The surface covered by the binder was a patch of loops and adjoining strands on a Streptomyces killer toxin-like beta/gamma crystallin domain-containing protein, from an unclassified Streptomyces. The binder was a three-helix minibinder of 71 residues. All structures and effects on binding described here were predicted by computation, and none was measured in the laboratory.

Target sequence: MFRKFMTAATTLAAASALVVGLPATQASAAAIQKVACKNRTDFLKITSIDPRTPQTCFANAGSMPVGIIGVSHVSSGNNAGYLVYRRILDKNDHRYYFGKWHNKPVNLAGVFRVVIY

Starting binder sequence: QHMSRAELERKAERLLREILKFLRDFRRRFGPNLTDAEIRRIIKSGAVPEREVKRFLKLLDQMRDVFKALA

A model of the two together, with the target as the first chain:
């Protein structure tokens, strides 16, 4: 019940002078990251006009900045979340929400953040 | 050298217009109903002068950098 309330699962009793429950709980879920698309269908896959990186895939929950221009397709796989994007004549940020197994053509001028729940 | 948010937004608008102009000119030259996949394929085939391809890729890189700065 001490300074660890900022980092530890709160279900713990006042853990010991060892206070090493935190290191033992370091085996946390992996954070959101770009991954190789390969032939996987369970990743979030975003398709771009950029011939150098036509597809970018993401796994795990979290939020990360990106810079994906001319997005024409979103395949969410086993992920739900949203993309933050901008339109051509609109200075406001917009969100494109997707549920799991979403697989739709889109027209997003620029995506600058990916969020997976 | 830091740019203000307003300067970044104006730069994003200019870059986006240039990217869209490239894609419009591309479709006028190679076909009005080309998909993005077909456009990427034509660019990779070498049918577009390398100078023009490099310009397009630079626009995409600059736009990505602007978006990351705005994020």

Helix 1 of the binder lay by target R86, I88 and A109, and helix 2 along target S48 to P54. Helix 3 ran from target P51 and R52 across I69 to F112. Each round was compared with the reference, the best design up to that point, which at first was the starting binder.

The first round made F56Y in helix 3, which was predicted to destabilize the complex severely. The phenylalanine had only grazed target I49 and P51, whereas the tyrosine rested on P51 and hydrogen-bonded to the I49 backbone. However, binder D36 and I39 lost hold of I49, and binder R40 lost its bond to the target S48 backbone. Accommodating the hydroxyl may have disturbed helix 2.

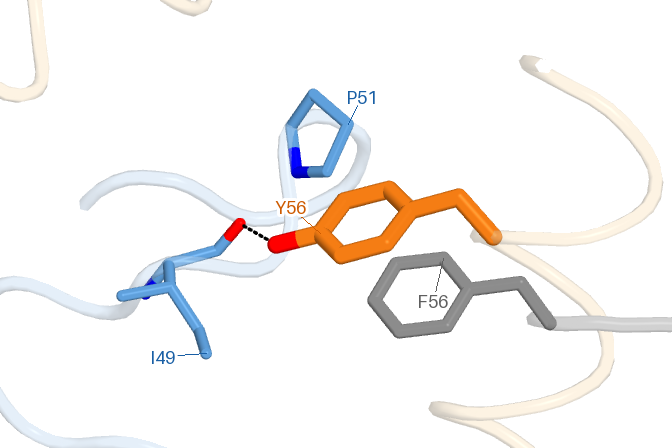
F56Y beside target I49 and P51, with the old side chain gray, the new one orange and target residues blue. The close-ups each come from a single predicted structure, whose polar contacts are dashed; the text counts only contacts that most of the models share.

L16N, in helix 1, ranked far worse. Leucine had lain against target I88 and A109, but asparagine reached only I88. Binder L20 also left I88, and the salt bridge from binder E9 to target R86 broke. A polar amide was probably a poor partner for this nonpolar patch.

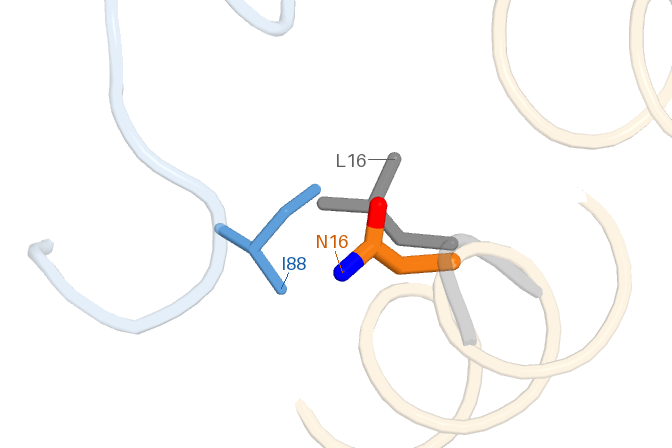
L16N near target I88, with the old binder superimposed on the new pose.

With F67L in helix 3, predicted affinity was higher. Leucine kept the phenylalanine's contacts with target I69, G110 and F112 and added target G67, while binder R17 reached target I88. The smaller, branched side chain may have settled more easily against these glycine-containing segments. This design became the reference.

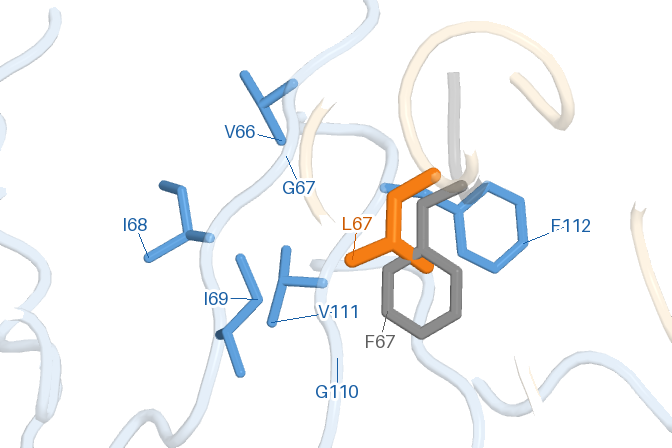
F67L among target G67, I69, G110 and F112.

The fourth round tested R40N in helix 2, and it was computed to be highly unfavorable. Arginine had hydrogen-bonded to the target S48 backbone and stretched along I49, P51 and P54, a span too long for asparagine. The variant could not be placed reliably on the target, so its contacts remained unknown.

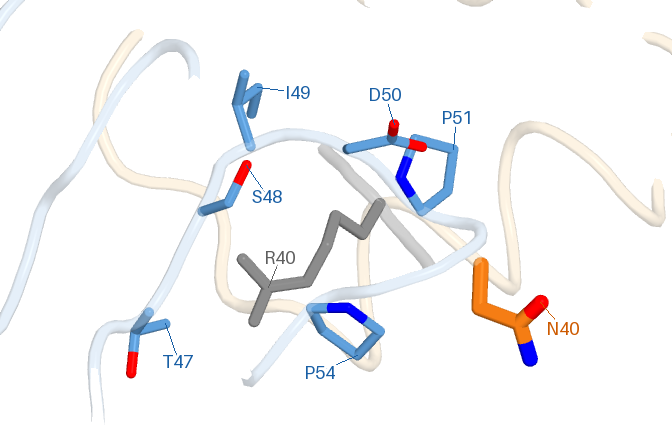
R40N by target S48, I49, P51 and P54, with the variant superimposed on the earlier design's pose.

Together, E13L in helix 1 and D36Y in helix 2 were predicted to stabilize the complex. L13 touched target L89 as the glutamate had, now pairing two hydrocarbon side chains. Y36 retained the aspartate's contacts with target I49 and S72 and extended to G70. Both substitutions replaced a charge beside a nonpolar target residue, a plausible source of the gain, although their shares could not be separated. Both were carried into the new reference, alongside F67L.

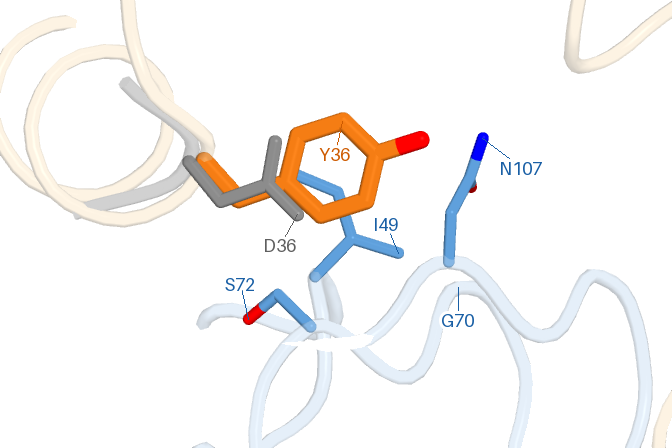
D36Y with target I49, G70 and S72.

Round six combined R40N with L57Y in helix 3, and the pair was predicted to be roughly neutral. N40 kept only target P51 of the arginine's many partners, and Y57 touched target R52 where leucine had met both P51 and R52. The binder shifted, with its R5 giving up a salt bridge to target D93 and bonding to the D90 backbone. The new pose may have offset the losses, but the reference was retained.

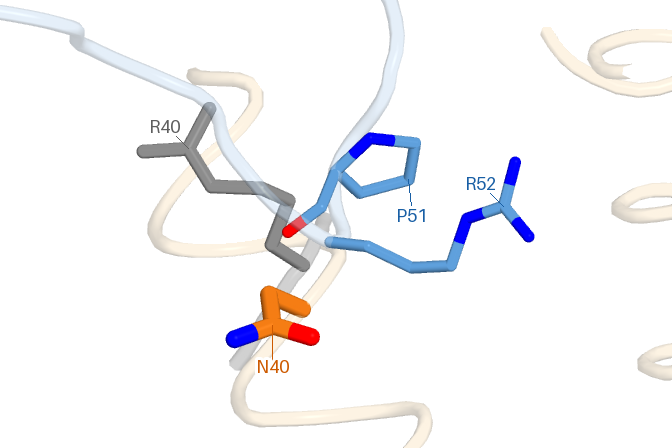
R40N near target P51 and R52, with the old binder superimposed on the new pose.

A71Y, at the binder's C-terminus, was predicted to be strongly deleterious. Alanine had sat against target P65 and F112, whereas tyrosine met only F112. Farther away, the bridge from binder R5 to target D93 disappeared. The ring was perhaps too large for the spot that a methyl group had occupied.

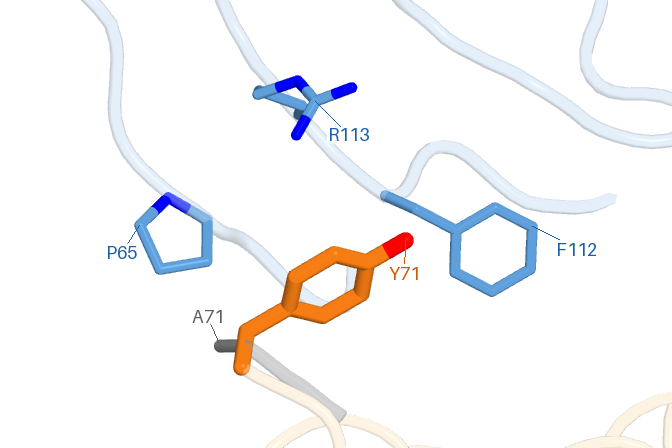
A71Y by target P65 and F112, with the old binder superimposed on the new pose.

Pairing F56Y with M63L, both in helix 3, gave a much lower predicted affinity. Y56 again bonded to the target I49 backbone, while L63 only brushed target I69, on which methionine had rested. The pose moved, bringing binder Y36 onto target P54 and Q55 and separating binder R5 from target D93. As in the first round, the tyrosine's added hydrogen bond came with disruption elsewhere.

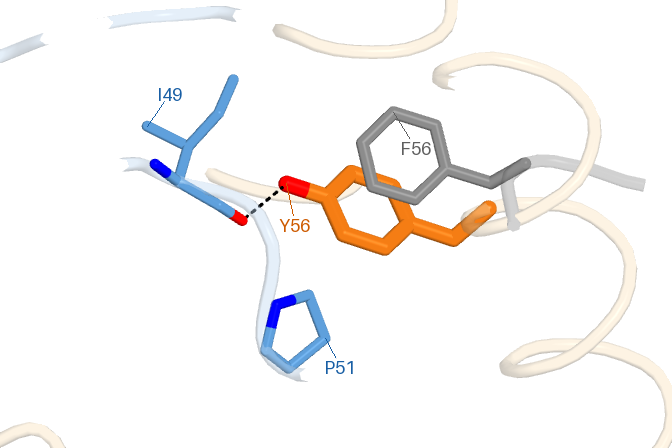
F56Y next to target I49 and P51.

In round nine, K44E in helix 2 and L70W in helix 3 ranked far worse. E44 stayed on target P51 despite the charge reversal. L70 had had marginal contact with target F112, but tryptophan lay against target R86, which lost its salt bridge to binder E9. The indole may have competed for that arginine, although neither substitution was tested alone.

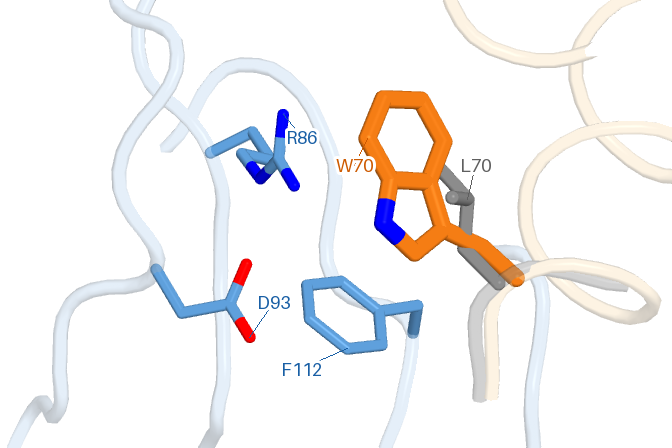
L70W with target R86, D93 and F112.

M63L with L70M, both in helix 3, was computed to be very unfavorable. L63 preserved the contact with target I69, and position 70 exchanged a faint contact with target F112 for an equally faint one with R86. Binder Y36 lost target G70, and the bridge from binder R5 to target D93 opened. These modest changes did not clearly explain so large a penalty.

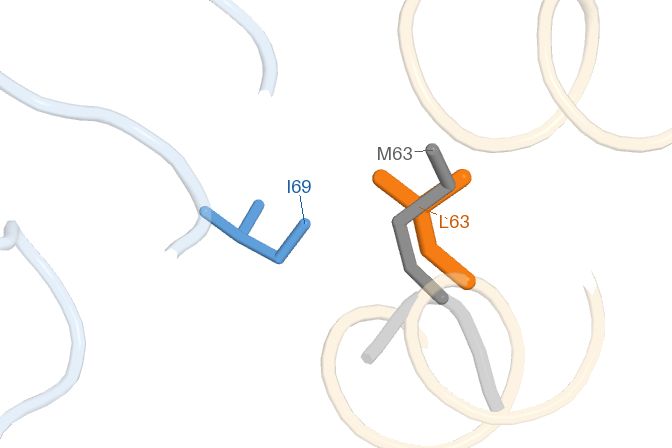
M63L beside target I69.

Near the end of helix 3, K68N was predicted to destabilize the complex greatly. The long hydrocarbon stem of lysine had lain along target V66, which the shorter asparagine scarcely reached. The salt bridges from helix 1 to target R86 and D93 were lost too. Reduced cover of the valine was one likely contributor.

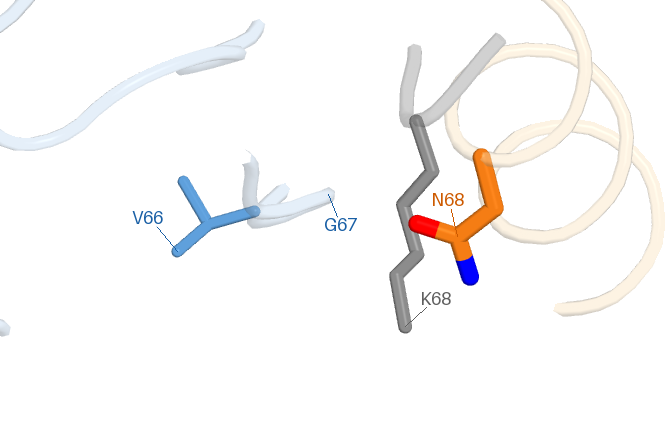
K68N near target V66 and G67.

K68R, at the same position, also ranked far worse. Arginine preserved the charge but moved from target V66 to F112, and binder L67 lost target I69. Both replacements for K68 had thus weakened or lost the V66 contact, suggesting that positive charge alone was insufficient.

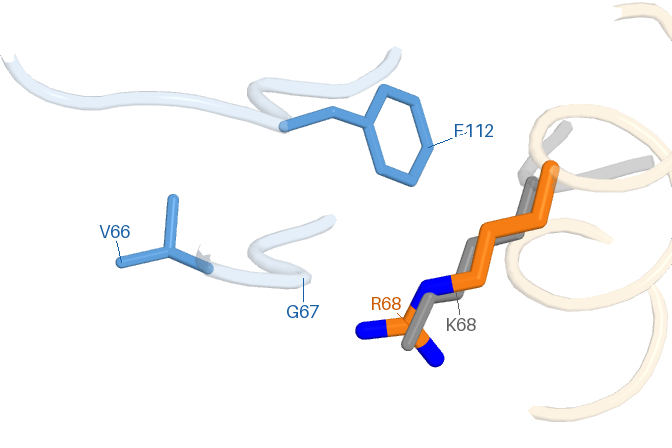
K68R with target V66, G67 and F112, with the old binder superimposed on the new pose.

Round thirteen tried L57Y alone, and predicted affinity was much lower. Tyrosine touched target P51 and R52, just as leucine had. The contacts offered no explanation for the drop.

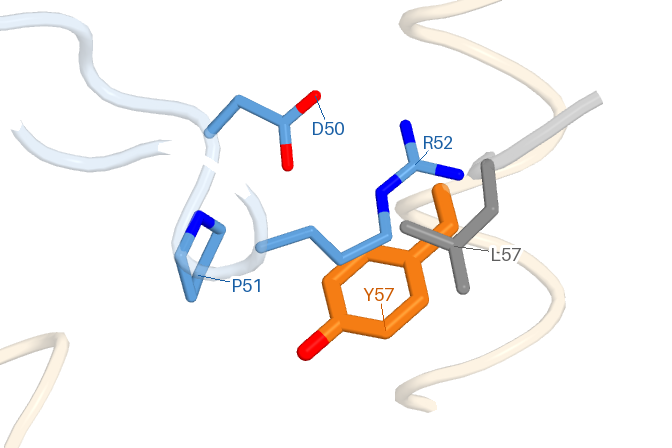
L57Y by target D50, P51 and R52.

Retested alone on the current reference, R40N was predicted to be severely deleterious. Asparagine kept the hydrogen bond to the target S48 backbone and the P51 contact, but relinquished I49, D50 and P54. The binder shifted and lost its salt bridges to target R86 and D93. The arginine's length therefore seemed to matter beyond its hydrogen bond. The contacts did not reveal why R40N and L57Y, each costly alone, had been about neutral together.

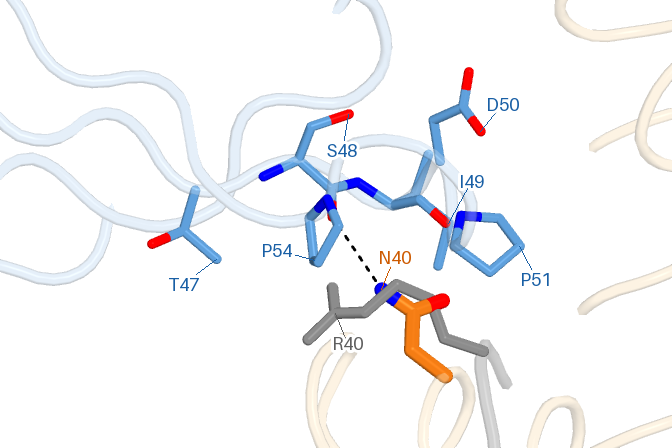
R40N along target S48, I49, D50, P51 and P54.

When R40N was joined by M63L, the design ranked far worse. N40 touched only target P51 and made no bond to S48, while L63 remained on target I69. Both helix 1 salt bridges were again absent. The result resembled that of R40N alone, so it revealed little about M63L.

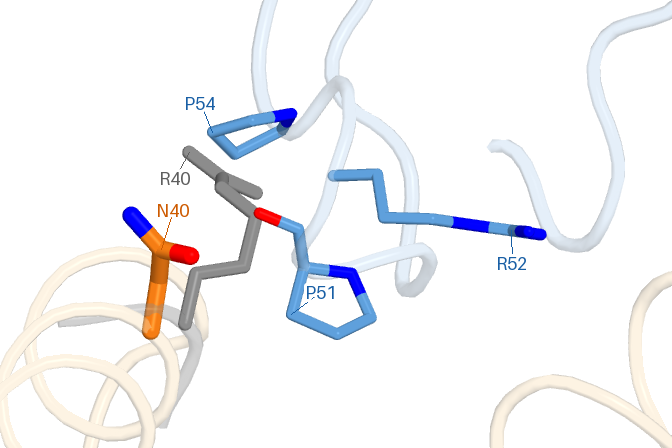
R40N near target P51, R52 and P54, with the old binder superimposed on the new pose.

D61P, in the middle of helix 3, was computed to be extremely unfavorable. Aspartate had formed a salt bridge with target R52. Proline has neither that charge nor the backbone NH a helix needs, so it may have damaged both the interface and the fold. No dependable binding orientation emerged for this variant.

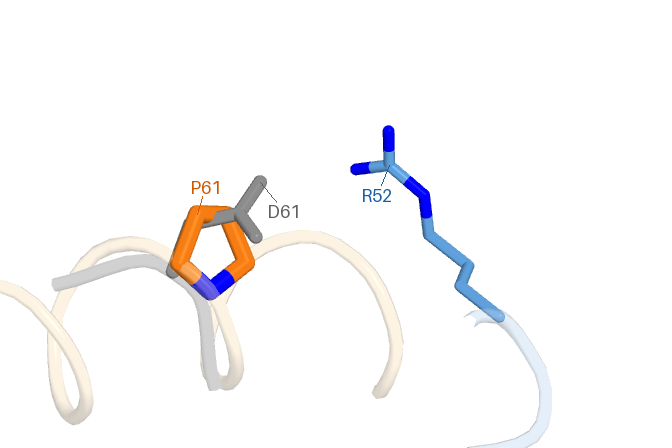
D61P beside target R52.

Predicted affinity was far lower with K44V in helix 2. Lysine had leaned on target P51, and the short valine made only glancing contact. Binder Y36 gained a hydrogen bond to target N107, but binder L13 slipped from target L89 to K91, and the bridge to target D93 was lost. Valine's limited reach and low helix propensity may both have contributed.

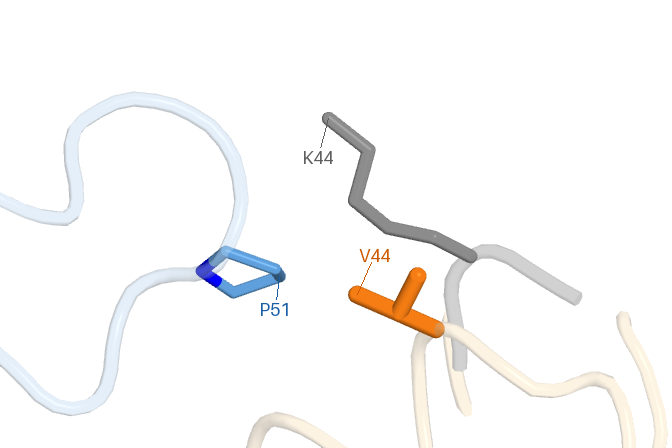
K44V next to target P51.

The helix 2 pair R40N and K44R was predicted to destabilize the complex substantially. N40 held target S48 and P51 but not I49, D50 or P54, and R44 merely skimmed P51 and P54, where lysine had rested on P51. The helix 1 salt bridges also vanished. An arginine one turn along the helix apparently could not stand in for R40.

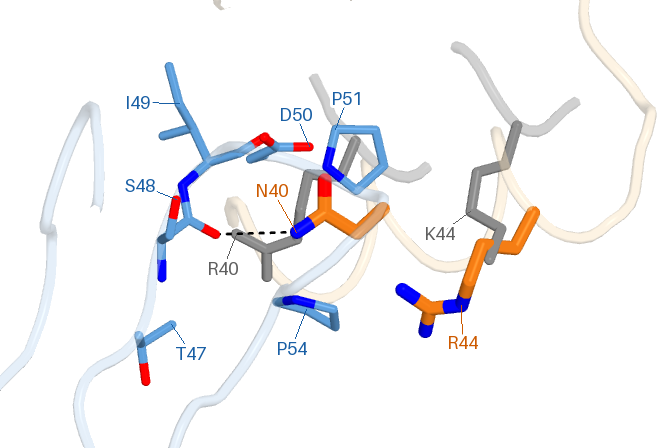
R40N and K44R along target S48, I49, D50, P51 and P54.

Round nineteen combined A37E in helix 2 with L57Y, and the variant ranked far worse. Position 37 had no persistent target contact with either side chain, and Y57 kept target P51 and R52. Both helix 1 salt bridges were lost, and binder D61 approached the like-charged target D50. Since L57Y alone had also carried a large predicted penalty, the role of A37E remained unclear.

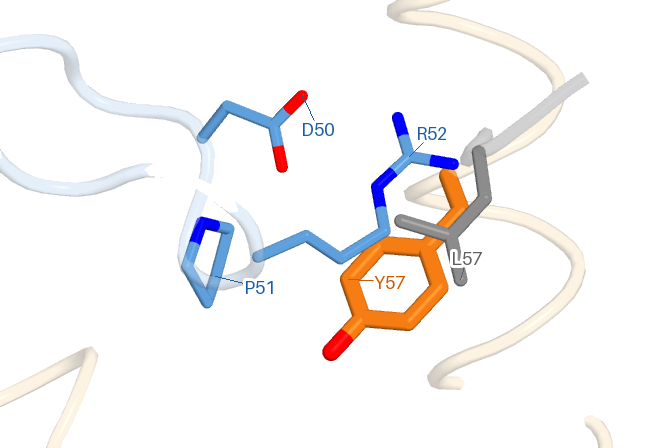
L57Y with target D50, P51 and R52.

The best design overall was the reference from round five, carrying E13L, D36Y and F67L. It ranked far better than the starting binder, and its interface was predicted with confidence.

Final binder sequence: QHMSRAELERKALRLLREILKFLRDFRRRFGPNLTYAEIRRIIKSGAVPEREVKRFLKLLDQMRDVLKALA

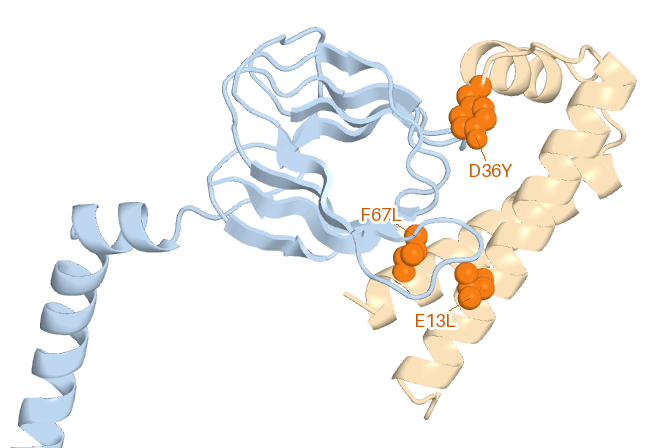
The whole final complex, with the target pale blue, the binder pale orange and side chains that differed from the start as orange spheres.

For this target, the predictions favored nonpolar cover of the exposed loops. That meant leucine rather than phenylalanine at binder position 67, over target G67, I69, G110 and F112, and leucine at 16, by target A109. As a pair, they favored leucine at 13, on target L89, and tyrosine at 36, across target I49, G70 and S72. They also favored long basic side chains lying along the surface: binder R40 over target S48 to P54, K44 on P51 and K68 on V66. Salt bridges from binder R5, E9 and D61 to target D93, R86 and R52, respectively, completed the modelled interface, although their individual worth was not isolated.

The predictions argued against a polar residue at binder position 16, proline at 61, shorter side chains at 44 and 68, and arginine at 68. Tyrosine at 56 or 71 was disfavored, as were asparagine at 40 and tyrosine at 57, except for their neutral pairing. Substitutions at 63 and 70 appeared only in combinations, none of them predicted to be beneficial.